The target was a 3-hydroxyacyl-ACP dehydratase from Bacteroidota, an enzyme of fatty acid synthesis. The site on it comprised helical segments, neighbouring strands and several loops, including the amino terminus.

Target sequence: MLHDNLYKIDAFTNVDGKIEASLTIDAAHKIFEGHFPGQPVLPGVCMMQIFKELLEKANGQKLFMYQADSSKFLSMVDPHQTRRLNFVIDYTSTEGYIKANGILKSEDVTFLKLSNCSFKVEIN

Starting nanobody sequence: QLQLVESGGGLVQAGGSMRLSCAASGSTSNYYDGWHRQAPGKQRELVAAIVGGVTIYDDSVKGRFTISRDNTKNTVYLQMNSLKVEDTAVYYCARLELSDKGKIYWGQGTQVTVSS

Modelled complex:
């Protein structure tokens, strides 16, 4: 898990299928050593993993993404310049399945927009 | 522990095709595999990724590039068609290992040069 390692959750709400999470990225994390010395950029894979981890936290279940209608990486996240990130997620849950939309942003800048992502619950 | 080794790069004329391979050793569990590229004087950028069961592409390569995975060989491929000079870059494969610490493993990179 990247939670409490790459990022911390500063605030988290989950009400009526809407998650709002405030996050702080650890700019000193080893992930940034190979992703531009002197100019760290949060990798897109990490953004996708955070999205999944927030949904897992909200639903108490391990998830597997099997479909996404749209995934748009709109701006690069420099963890030194962006003090706080917000992830806004809208989801619906049916037995064994979750469908979600997500926006990762700060202030007026949108970094990632995910539309109609489908997850199934992983059974251990 | 986990090592990634790219192969398949080289010189190709514009309009041509090339297939890159990324062989992984060690890890058997992953959620993310991806290809990134770095052109001279630019930042390393995502080209294509497999996230769970979904493929994702940068807009500049949609319809031309295809990412795939062969789990029996623990290998990820990038099929590049209709190559353009602007595709010239060092291509890196990456894998996010979802251990307690979270690690991104990078390959050494393979040069792709597209000549006009």
């Amino acid at each position: 898990m990247l939670h409490d390692n790459l990022y911390k959750i500063d605030a988290f709400t989950n009400v009526d299928g809407k998650i709002e999470a405030s996050l702080t990225i650890d700019a000193a994390h080893k992930i940034f050593e190979g992703h531009f010395p002197g100019q760290p950029v949060l990798p897109g894979v990490c953004m996708m993993q955070i999205f999944k981890e927030l949904l897992e936290k909200a639903n108490g279940q391990k998830l597997f993404m099997y479909q996404a209608d749209s995934s748009k990486f709109l701006s690069m996240v420099d963890p030194h310049q962006t003090r706080r990130l917000n992830f806004v997620i809208d989801y619906t849950s049916t037995e064994g399945y979750i469908k979600a939309n997500g926006i990762l942003k700060s202030e007026d800048v949108t970094f990632l927009k995910l539309s109609n992502c489908s997850f199934k619950v992983e059974i251990n | 522990q986990l090592q990634l080794v790219e192969s398949g790069g080289g010189l190709v004329q514009a309009g041509g095709s090339m297939r890159l391979s990324c062989a992984a050793s060690g890890s058997t569990s992953n959620y993310y595999d991806g290809w990134h590229r770095q052109a001279p004087g630019k930042q390393r950028e995502l080209v294509a990724a497999i996230v769970g069961g979904v493929t994702i592409y940068d807009d500049s390569v949609k319809g031309r590039f295809t990412i795939s995975r062969d789990n029996t060989k623990n290998t990820v491929y990038l099929q590049m068609n209709s190559l353009k000079v602007e595709d010239t870059a060092v291509y890196y494969c990456a894998r996010l290992e979802l251990s307690d610490k979270g690690k991104i493993y990078w390959g050494q990179g393979t040069q792709v040069t597209v000549s006009s």

All structures were generated by a model, and effects on binding were predicted from them rather than measured. Residues are numbered sequentially along each chain, not by an antibody scheme. Each mutant was made from the incumbent, the best binder design up to that point.

## Mutant 1: V54Q + K101L + I104L

In the binder's CDR2, Val54 lay along the target strand from Met65 to Ala68. In CDR3, Lys101 made a backbone hydrogen bond to target Asn5, and Ile104 rested on target Ile31 and Pro43. The mutant was a poorer predicted binder and was discarded. It could not be placed reliably on the target, so no contacts explained the loss.

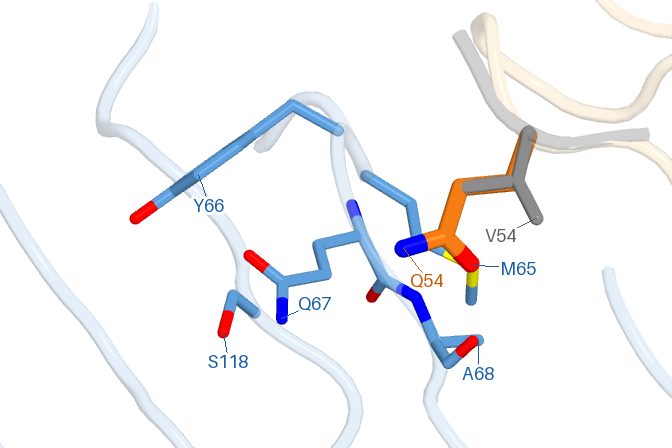
V54Q overlaid on the earlier pose near target Met65 to Ala68 and Ser118, with the old side chain gray, the new one orange and the target blue. Each close-up shows one of several predicted models, with close polar atoms joined by dashes; the text goes by what most predictions agree on, which may be fewer bonds.

## Mutant 2: Y32L + V51N + G53Q

Binder Tyr32 touched target Val45, Val51 touched target Met48, and Gly53 shared a backbone hydrogen bond with target Met65. The edits were predicted to be neutral, and the starting design stayed. Leu32 kept its contact, while Asn51 and Gln53 had no lasting partners. Gains by binder His36, on target Gly44 and Val45, and by Ile56, on target Met48, may have compensated.

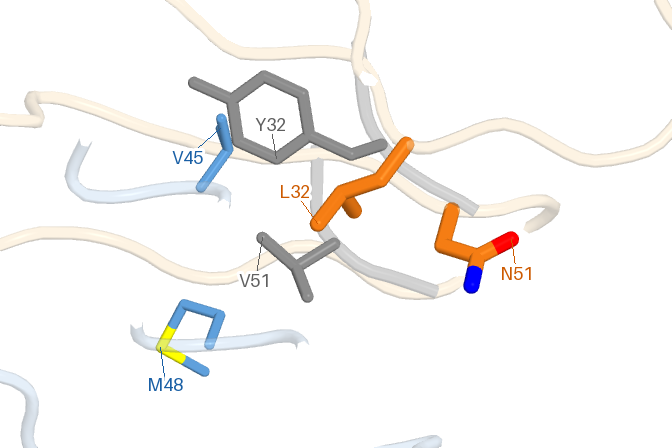
Y32L and V51N with target Val45 and Met48.

## Mutant 3: V51L + G52A + I56E

Beside binder Val51, which touched target Met48, Gly52 grazed target Phe64 and Met65. Ile56 lay just within reach of target Met48, Ser71 and Phe73. The predicted effect was negative, and the edits were dropped. No dependable pose emerged, although a charged glutamate would plausibly suit that largely nonpolar patch poorly.

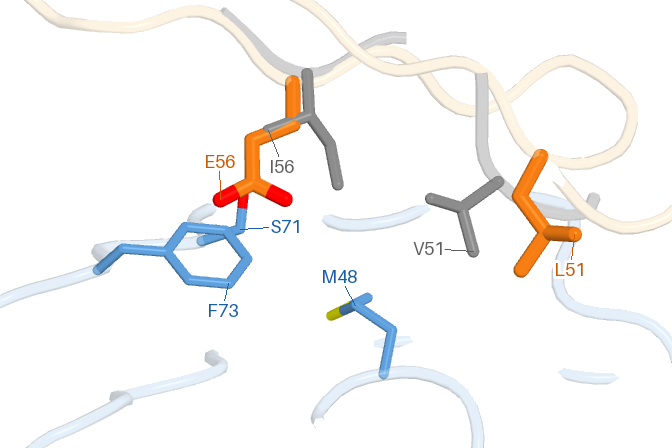
V51L and I56E overlaid on the earlier pose near target Met48, Ser71 and Phe73.

## Mutant 4: G52D + G53A + I104M

The binder's two glycines offered target Phe64 and Met65 little beyond the backbone bond from Gly53, while Ile104 met target Ile31 and Pro43. This mutant was expected to be a much stronger binder and became the incumbent.

Asp52 formed a salt bridge with target Lys52, lay against target Phe64 and Met65, and hydrogen-bonded to the latter's backbone. Ala53 kept the backbone bond and added packing against target Phe64 and Tyr66, while Met104 also reached target Val45. Pairing opposite charges probably helped anchor CDR2, but the edits were not tested separately.

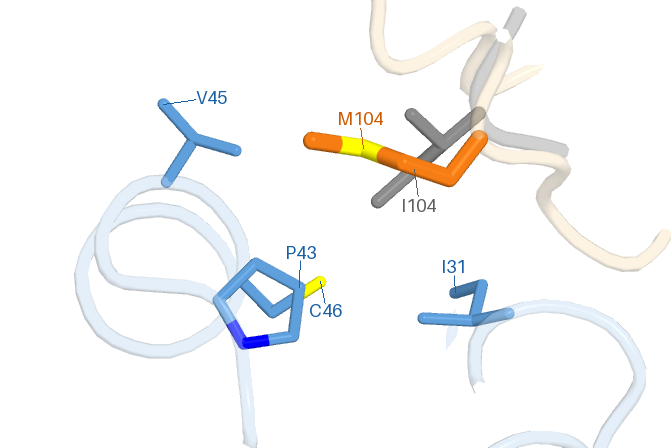
I104M with target Ile31, Pro43, Val45 and Cys46.

## Mutant 5: V51I + V54S + S99T

Binder Val51 now touched target Met65, Val54 covered target Met65 to Gln67, and Ser99 had no consistent partner. Predicted binding was essentially unchanged, so the incumbent stayed. Ile51 added target Met48, and Ser54 gained a backbone bond with target Met65. Binder Ile56 lost target Ser71, perhaps offsetting these gains.

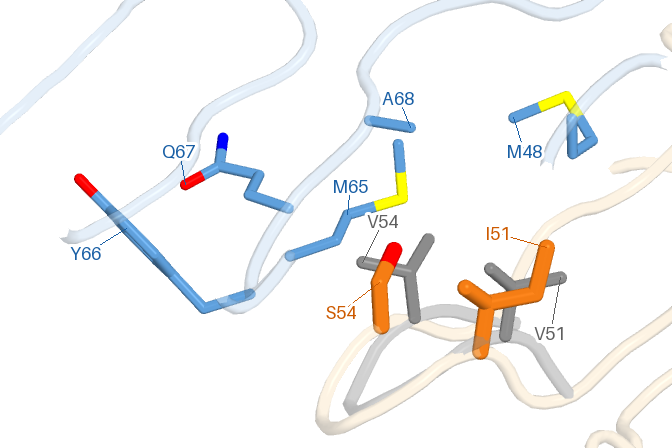
V54S and V51I with target Met48 and Met65 to Ala68.

## Mutant 6: V51H + V54I + S99Q

The same binder residues were edited: Val51 on target Met65, Val54 along that strand, and the unengaged Ser99. The combination was predicted to be strongly deleterious and was not kept. His51 left target Met65 and only brushed target Lys52, Ile54 preserved the strand contacts, and Gln99 remained free. Losing nonpolar packing at position 51 may have contributed, although asparagine had been tolerated there in the starting background.

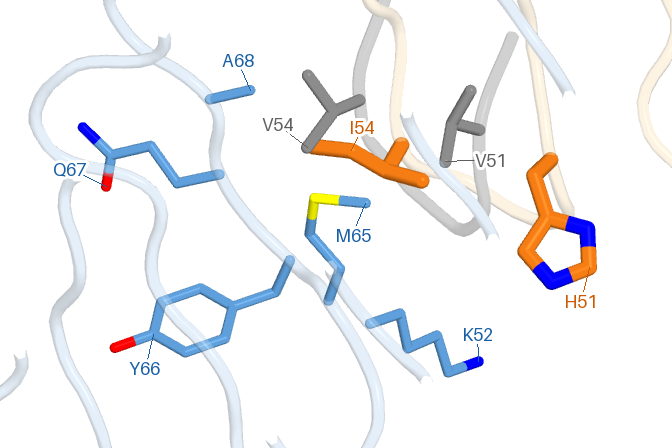
V54I and V51H with target Lys52 and Met65 to Ala68.

## Mutant 7: A53D + I56V + L96P

Binder Ala53 sat against target Phe64 and Tyr66, Ile56 against target Met48, Ser71 and Phe73, and Leu96 against target Val45 and Cys46. The result, a far poorer predicted binder, was rejected. Asp53 and Val56 kept their partners, but Pro96 lost target Cys46 and the pose shifted, breaking framework contacts with target His35, Val41 and Met76. Proline may have distorted CDR3, and burying aspartate against aromatic rings may also have been costly.

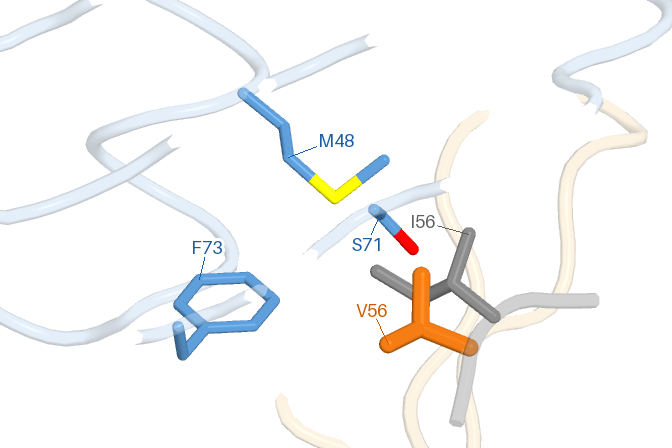
I56V with target Met48, Ser71 and Phe73.

## Mutant 8: V54A + K103Y

Binder Val54 lay over target Met65 to Gln67, whereas Lys103 scarcely reached target Ile31. These edits were predicted to strengthen binding, and both were carried forward. Ala54 retained the packing and gained a backbone bond with target Met65, suggesting that a smaller side chain let the main chains approach. Tyr103 leaned on target Lys30, whose long aliphatic stem can support a ring. Serine had made the same backbone bond in a neutral mutant, so the tyrosine may have mattered too.

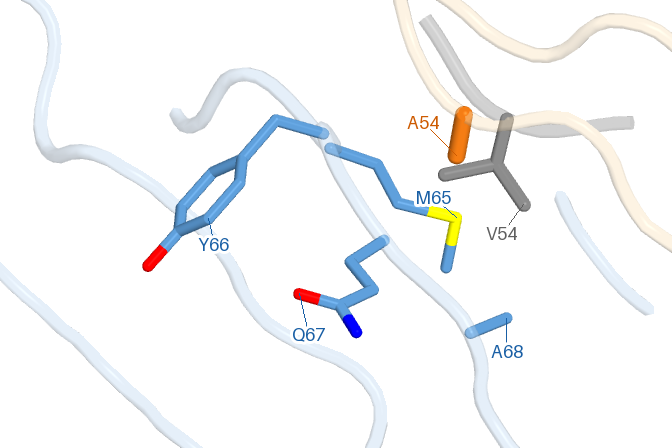
V54A with target Met65 to Ala68.

## Mutant 9: A49V + A54P + D100K

Binder Ala49 skimmed target Val45, Ala54 bonded to the target Met65 backbone, and Asp100 lightly touched target Met1 and Asn5. The predicted effect was strongly negative, leaving the incumbent in place. Although Val49 packed against target Val45 and Met48, Pro54 lost the backbone bond and neighbouring Ala53 lost target Tyr66. Proline has no amide hydrogen to donate, which probably disrupted pairing with the strand.

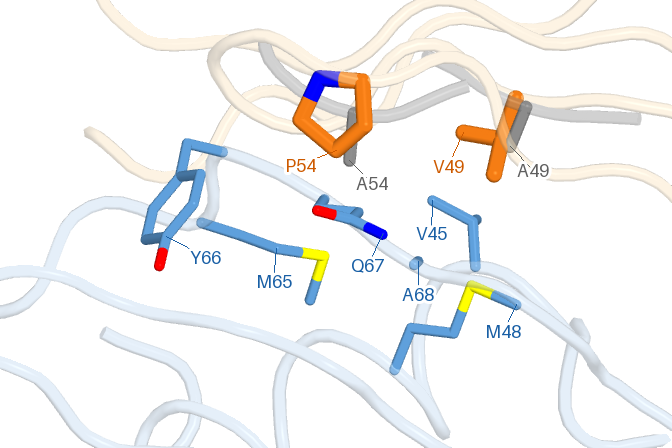
A54P and A49V with target Val45, Met48 and Met65 to Ala68.

## Mutant 10: D52V + A54L + K101N

Binder Asp52 paired with target Lys52, Ala54 hugged the strand at target Met65, and Lys101 contacted target Asn5 and His29. Expected to be a much weaker binder, the mutant was set aside. It had no reliable pose. Valine could not form the salt bridge, and leucine may have crowded the strand.

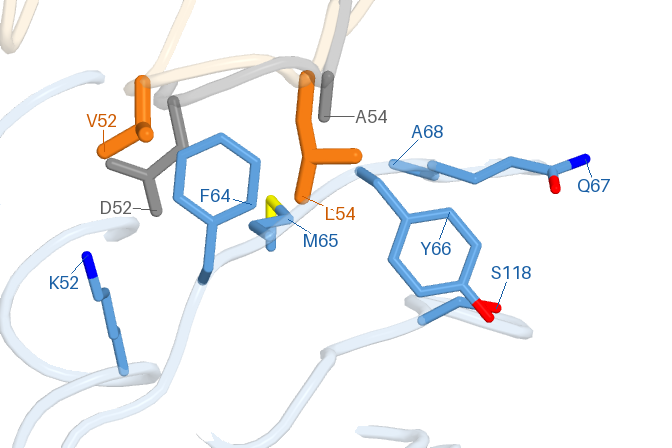
A54L and D52V overlaid on the earlier pose near target Lys52 and Phe64 to Ala68.

## Mutant 11: V51Y + D58K + K101H

Binder Val51 touched target Met65, Asp58 rested on target Phe73 and bonded to its backbone, and Lys101 met target Asn5 and His29. The edits were predicted to weaken binding greatly and were discarded. Tyr51 nevertheless contacted target Met48, Gln49, Lys52 and Met65, and His101 kept its predecessor's partners. Lys58 lost target Phe73, however, and binder Tyr32 stopped packing against target Gln49. The large new ring may have gained its contacts at its neighbours' expense.

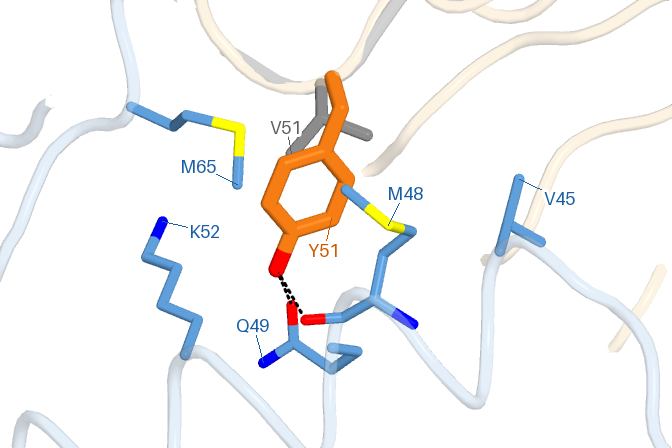
V51Y with target Val45, Met48, Gln49, Lys52 and Met65.

## Mutant 12: Y32N + I56V + K101D

Binder Tyr32 hydrogen-bonded to target Gln49 and Lys52, Ile56 touched target Met48, and Lys101 engaged target Asn5 and His29. The predicted effect was neutral, and nothing was carried forward. Asn32 still bonded to target Gln49, while Val56 and Asp101 preserved the old contacts. Position 101 probably tolerated charge reversal because its hydrogen bond came from the backbone.

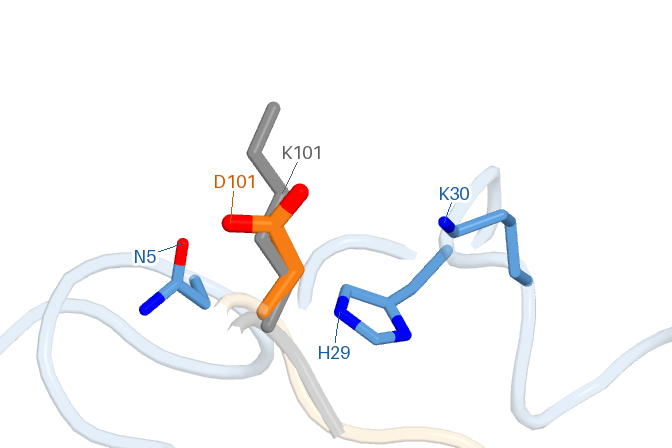
K101D with target Asn5, His29 and Lys30.

## Mutant 13: D52F + I56Y + L96S

The edits replaced binder Asp52, the partner of target Lys52, along with Ile56 on target Met48 and Leu96 on target Val45 and Cys46. This was a far poorer predicted binder, and the incumbent remained. Its placement was uncertain. Losing both the charge pair and nonpolar packing on the helix was a plausible cause.

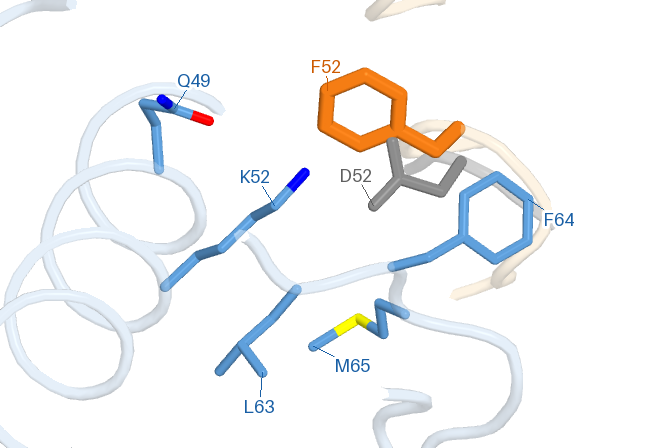
D52F overlaid on the earlier pose near target Gln49, Lys52 and Leu63 to Met65.

## Mutant 14: D52Y + L96S + K101H

Binder Asp52, bridged to target Lys52, and Leu96, on target Val45 and Cys46, changed together with Lys101, beside target Asn5 and His29. The set was predicted to be highly deleterious and was dropped. Again there was no trustworthy pose. A tyrosine hydroxyl probably could not replace a carboxylate, though the accompanying L96S obscured the cause.

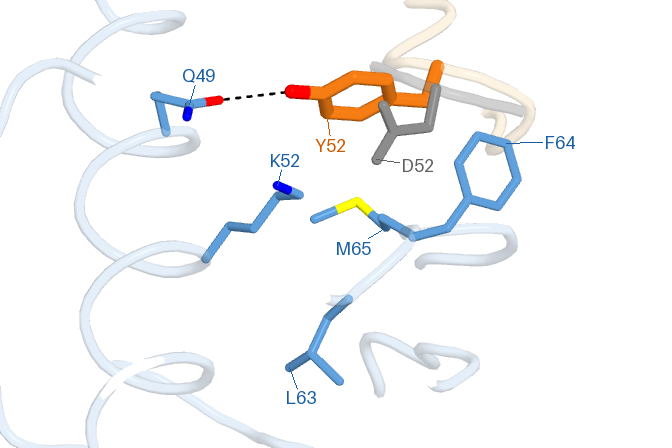
D52Y with target Gln49, Lys52 and Leu63 to Met65.

## Mutant 15: V51I + L96M + G102P

Binder Val51 touched target Met65, Leu96 covered target Val45 and Cys46, and Gly102 hovered near target Leu2, His29 and Ile31. The combination was predicted to be beneficial, giving a new incumbent.

Ile51 added target Val45 and Met48, Met96 extended to target Ile31, and Pro102 settled against target Leu2, Asn5 and His29. Elsewhere, binder Asp59 gained a salt bridge with target Lys72, while Asp58 stopped packing against target Phe73. The new nonpolar side chains probably filled space better, and proline may have steadied CDR3, but no single edit could be credited.

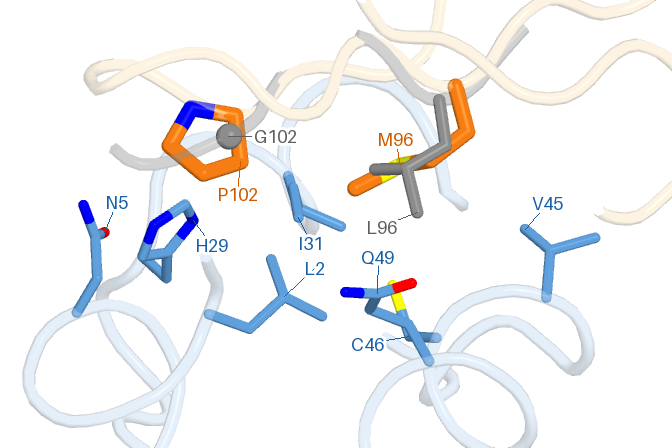
L96M and G102P with target Leu2, Asn5, His29, Ile31, Val45 and Cys46.

## Mutant 16: L98H + P102T + Y103R

Binder Leu98 shared a backbone bond with target Met1 and lay against target Leu2 and Gln49. Pro102 touched target Leu2, Asn5 and His29, and Tyr103 touched target Lys30. Binding was predicted to weaken sharply, so the edits were rejected. His98 and Arg103 made no lasting contacts, and Thr102 kept only target His29. These polar replacements apparently loosened CDR3, with arginine possibly repelled by target Lys30.

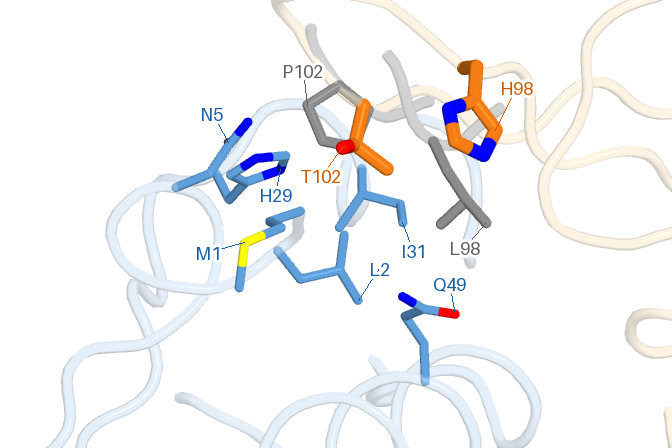
P102T and L98H with target Met1, Leu2, Asn5, His29, Ile31 and Gln49.

## Mutant 17: Y32L + M96I + L98M

Binder Tyr32 hydrogen-bonded to target Gln49, Met96 spanned target Ile31, Val45 and Cys46, and Leu98 held the backbone of target Met1. The mutant was expected to be a weaker binder and was not retained. Leu32 and Met98 still packed against the target but lost those hydrogen bonds, and Ile96 reached only target Val45. Hydrophobicity alone seemed insufficient without suitable reach and shape.

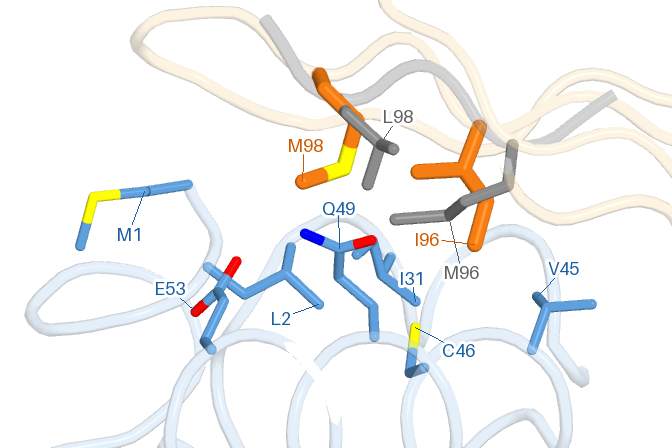
L98M and M96I with target Met1, Leu2, Ile31, Val45, Cys46 and Gln49.

## Mutant 18: D52V + A54M + D100Q

Binder Asp52 and Ala54 lay against the strand around target Met65, with the aspartate also paired to target Lys52. Asp100 bonded through its backbone to target Asn5. A large negative effect was predicted, and the incumbent stood. No pose could be trusted, but as in mutant 10, charge loss and added bulk beside the strand were likely causes.

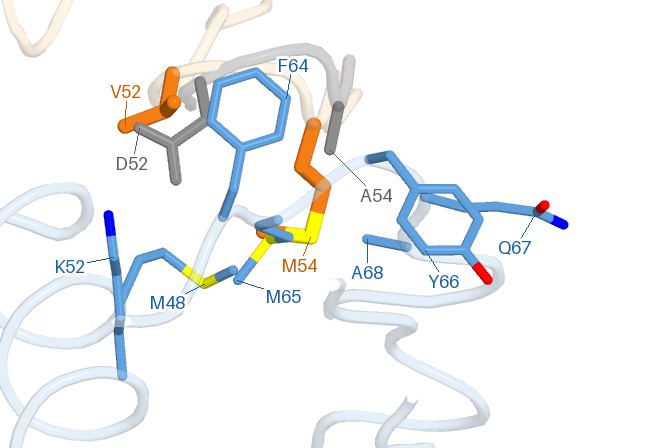
D52V and A54M overlaid on the earlier pose near target Met48, Lys52 and Phe64 to Ala68.

## Mutant 19: D52K + I56V + Y57G

Binder Asp52 faced target Lys52, Ile56 covered target Met48, Ser71 and Phe73, and Tyr57 grazed target Ser71. The mutant was a much poorer predicted binder and was discarded. Its pose was unresolved. Lysine facing lysine would be expected to repel, and glycine may have destabilised CDR2, whereas I56V had been tolerated in mutant 12.

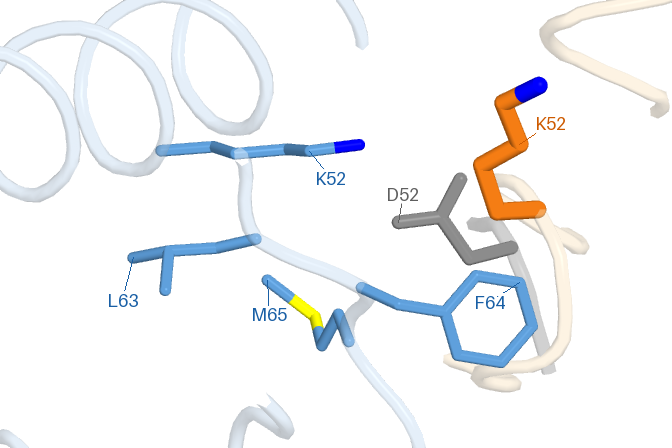
D52K overlaid on the earlier pose near target Lys52 and Leu63 to Met65.

## The resulting design and the target's preferences

The best design was mutant 15, a far better predicted binder than the start, with a confidently modelled interface. It carried V51I + G52D + G53A + V54A + L96M + G102P + K103Y + I104M.

Final sequence: QLQLVESGGGLVQAGGSMRLSCAASGSTSNYYDGWHRQAPGKQRELVAAIIDAATIYDDSVKGRFTISRDNTKNTVYLQMNSLKVEDTAVYYCARMELSDKPYMYWGQGTQVTVSS

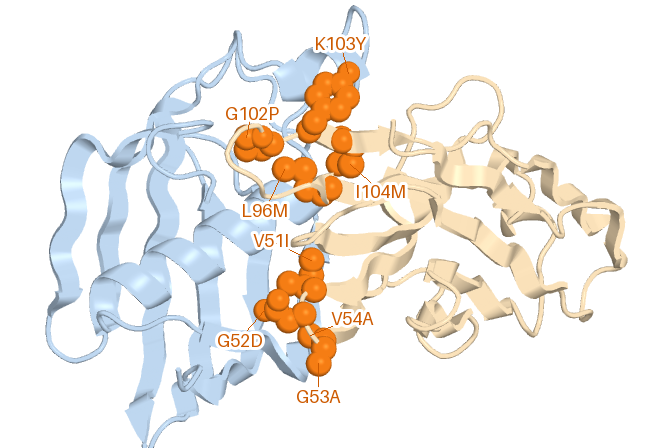
The final complex, with the target pale blue, the binder pale orange and side chains that differ from the start as orange spheres.

In the binder's CDR2, the predictions favored aspartate at 52 opposite target Lys52, alanines at 53 and 54 for backbone pairing with target Met65, and medium aliphatic side chains at 51 and 56 near target Met48. In CDR3, they favored methionine at 96 across target Ile31, Val45 and Cys46, leucine at 98 and proline at 102 by the target's amino terminus, tyrosine at 103 on target Lys30, and methionine at 104 on target Pro43. Binder Tyr32 supported these loops by bonding to target Gln49, as did framework Arg44 and Trp106 around target Phe36.

Because the edits came in groups, these preferences remained inferences. The predictions disfavored mutants that replaced binder Asp52, put a bulky residue or proline at 54, introduced an aromatic ring at 51, shortened the reach of 96, or made the packing residues of CDR3 polar.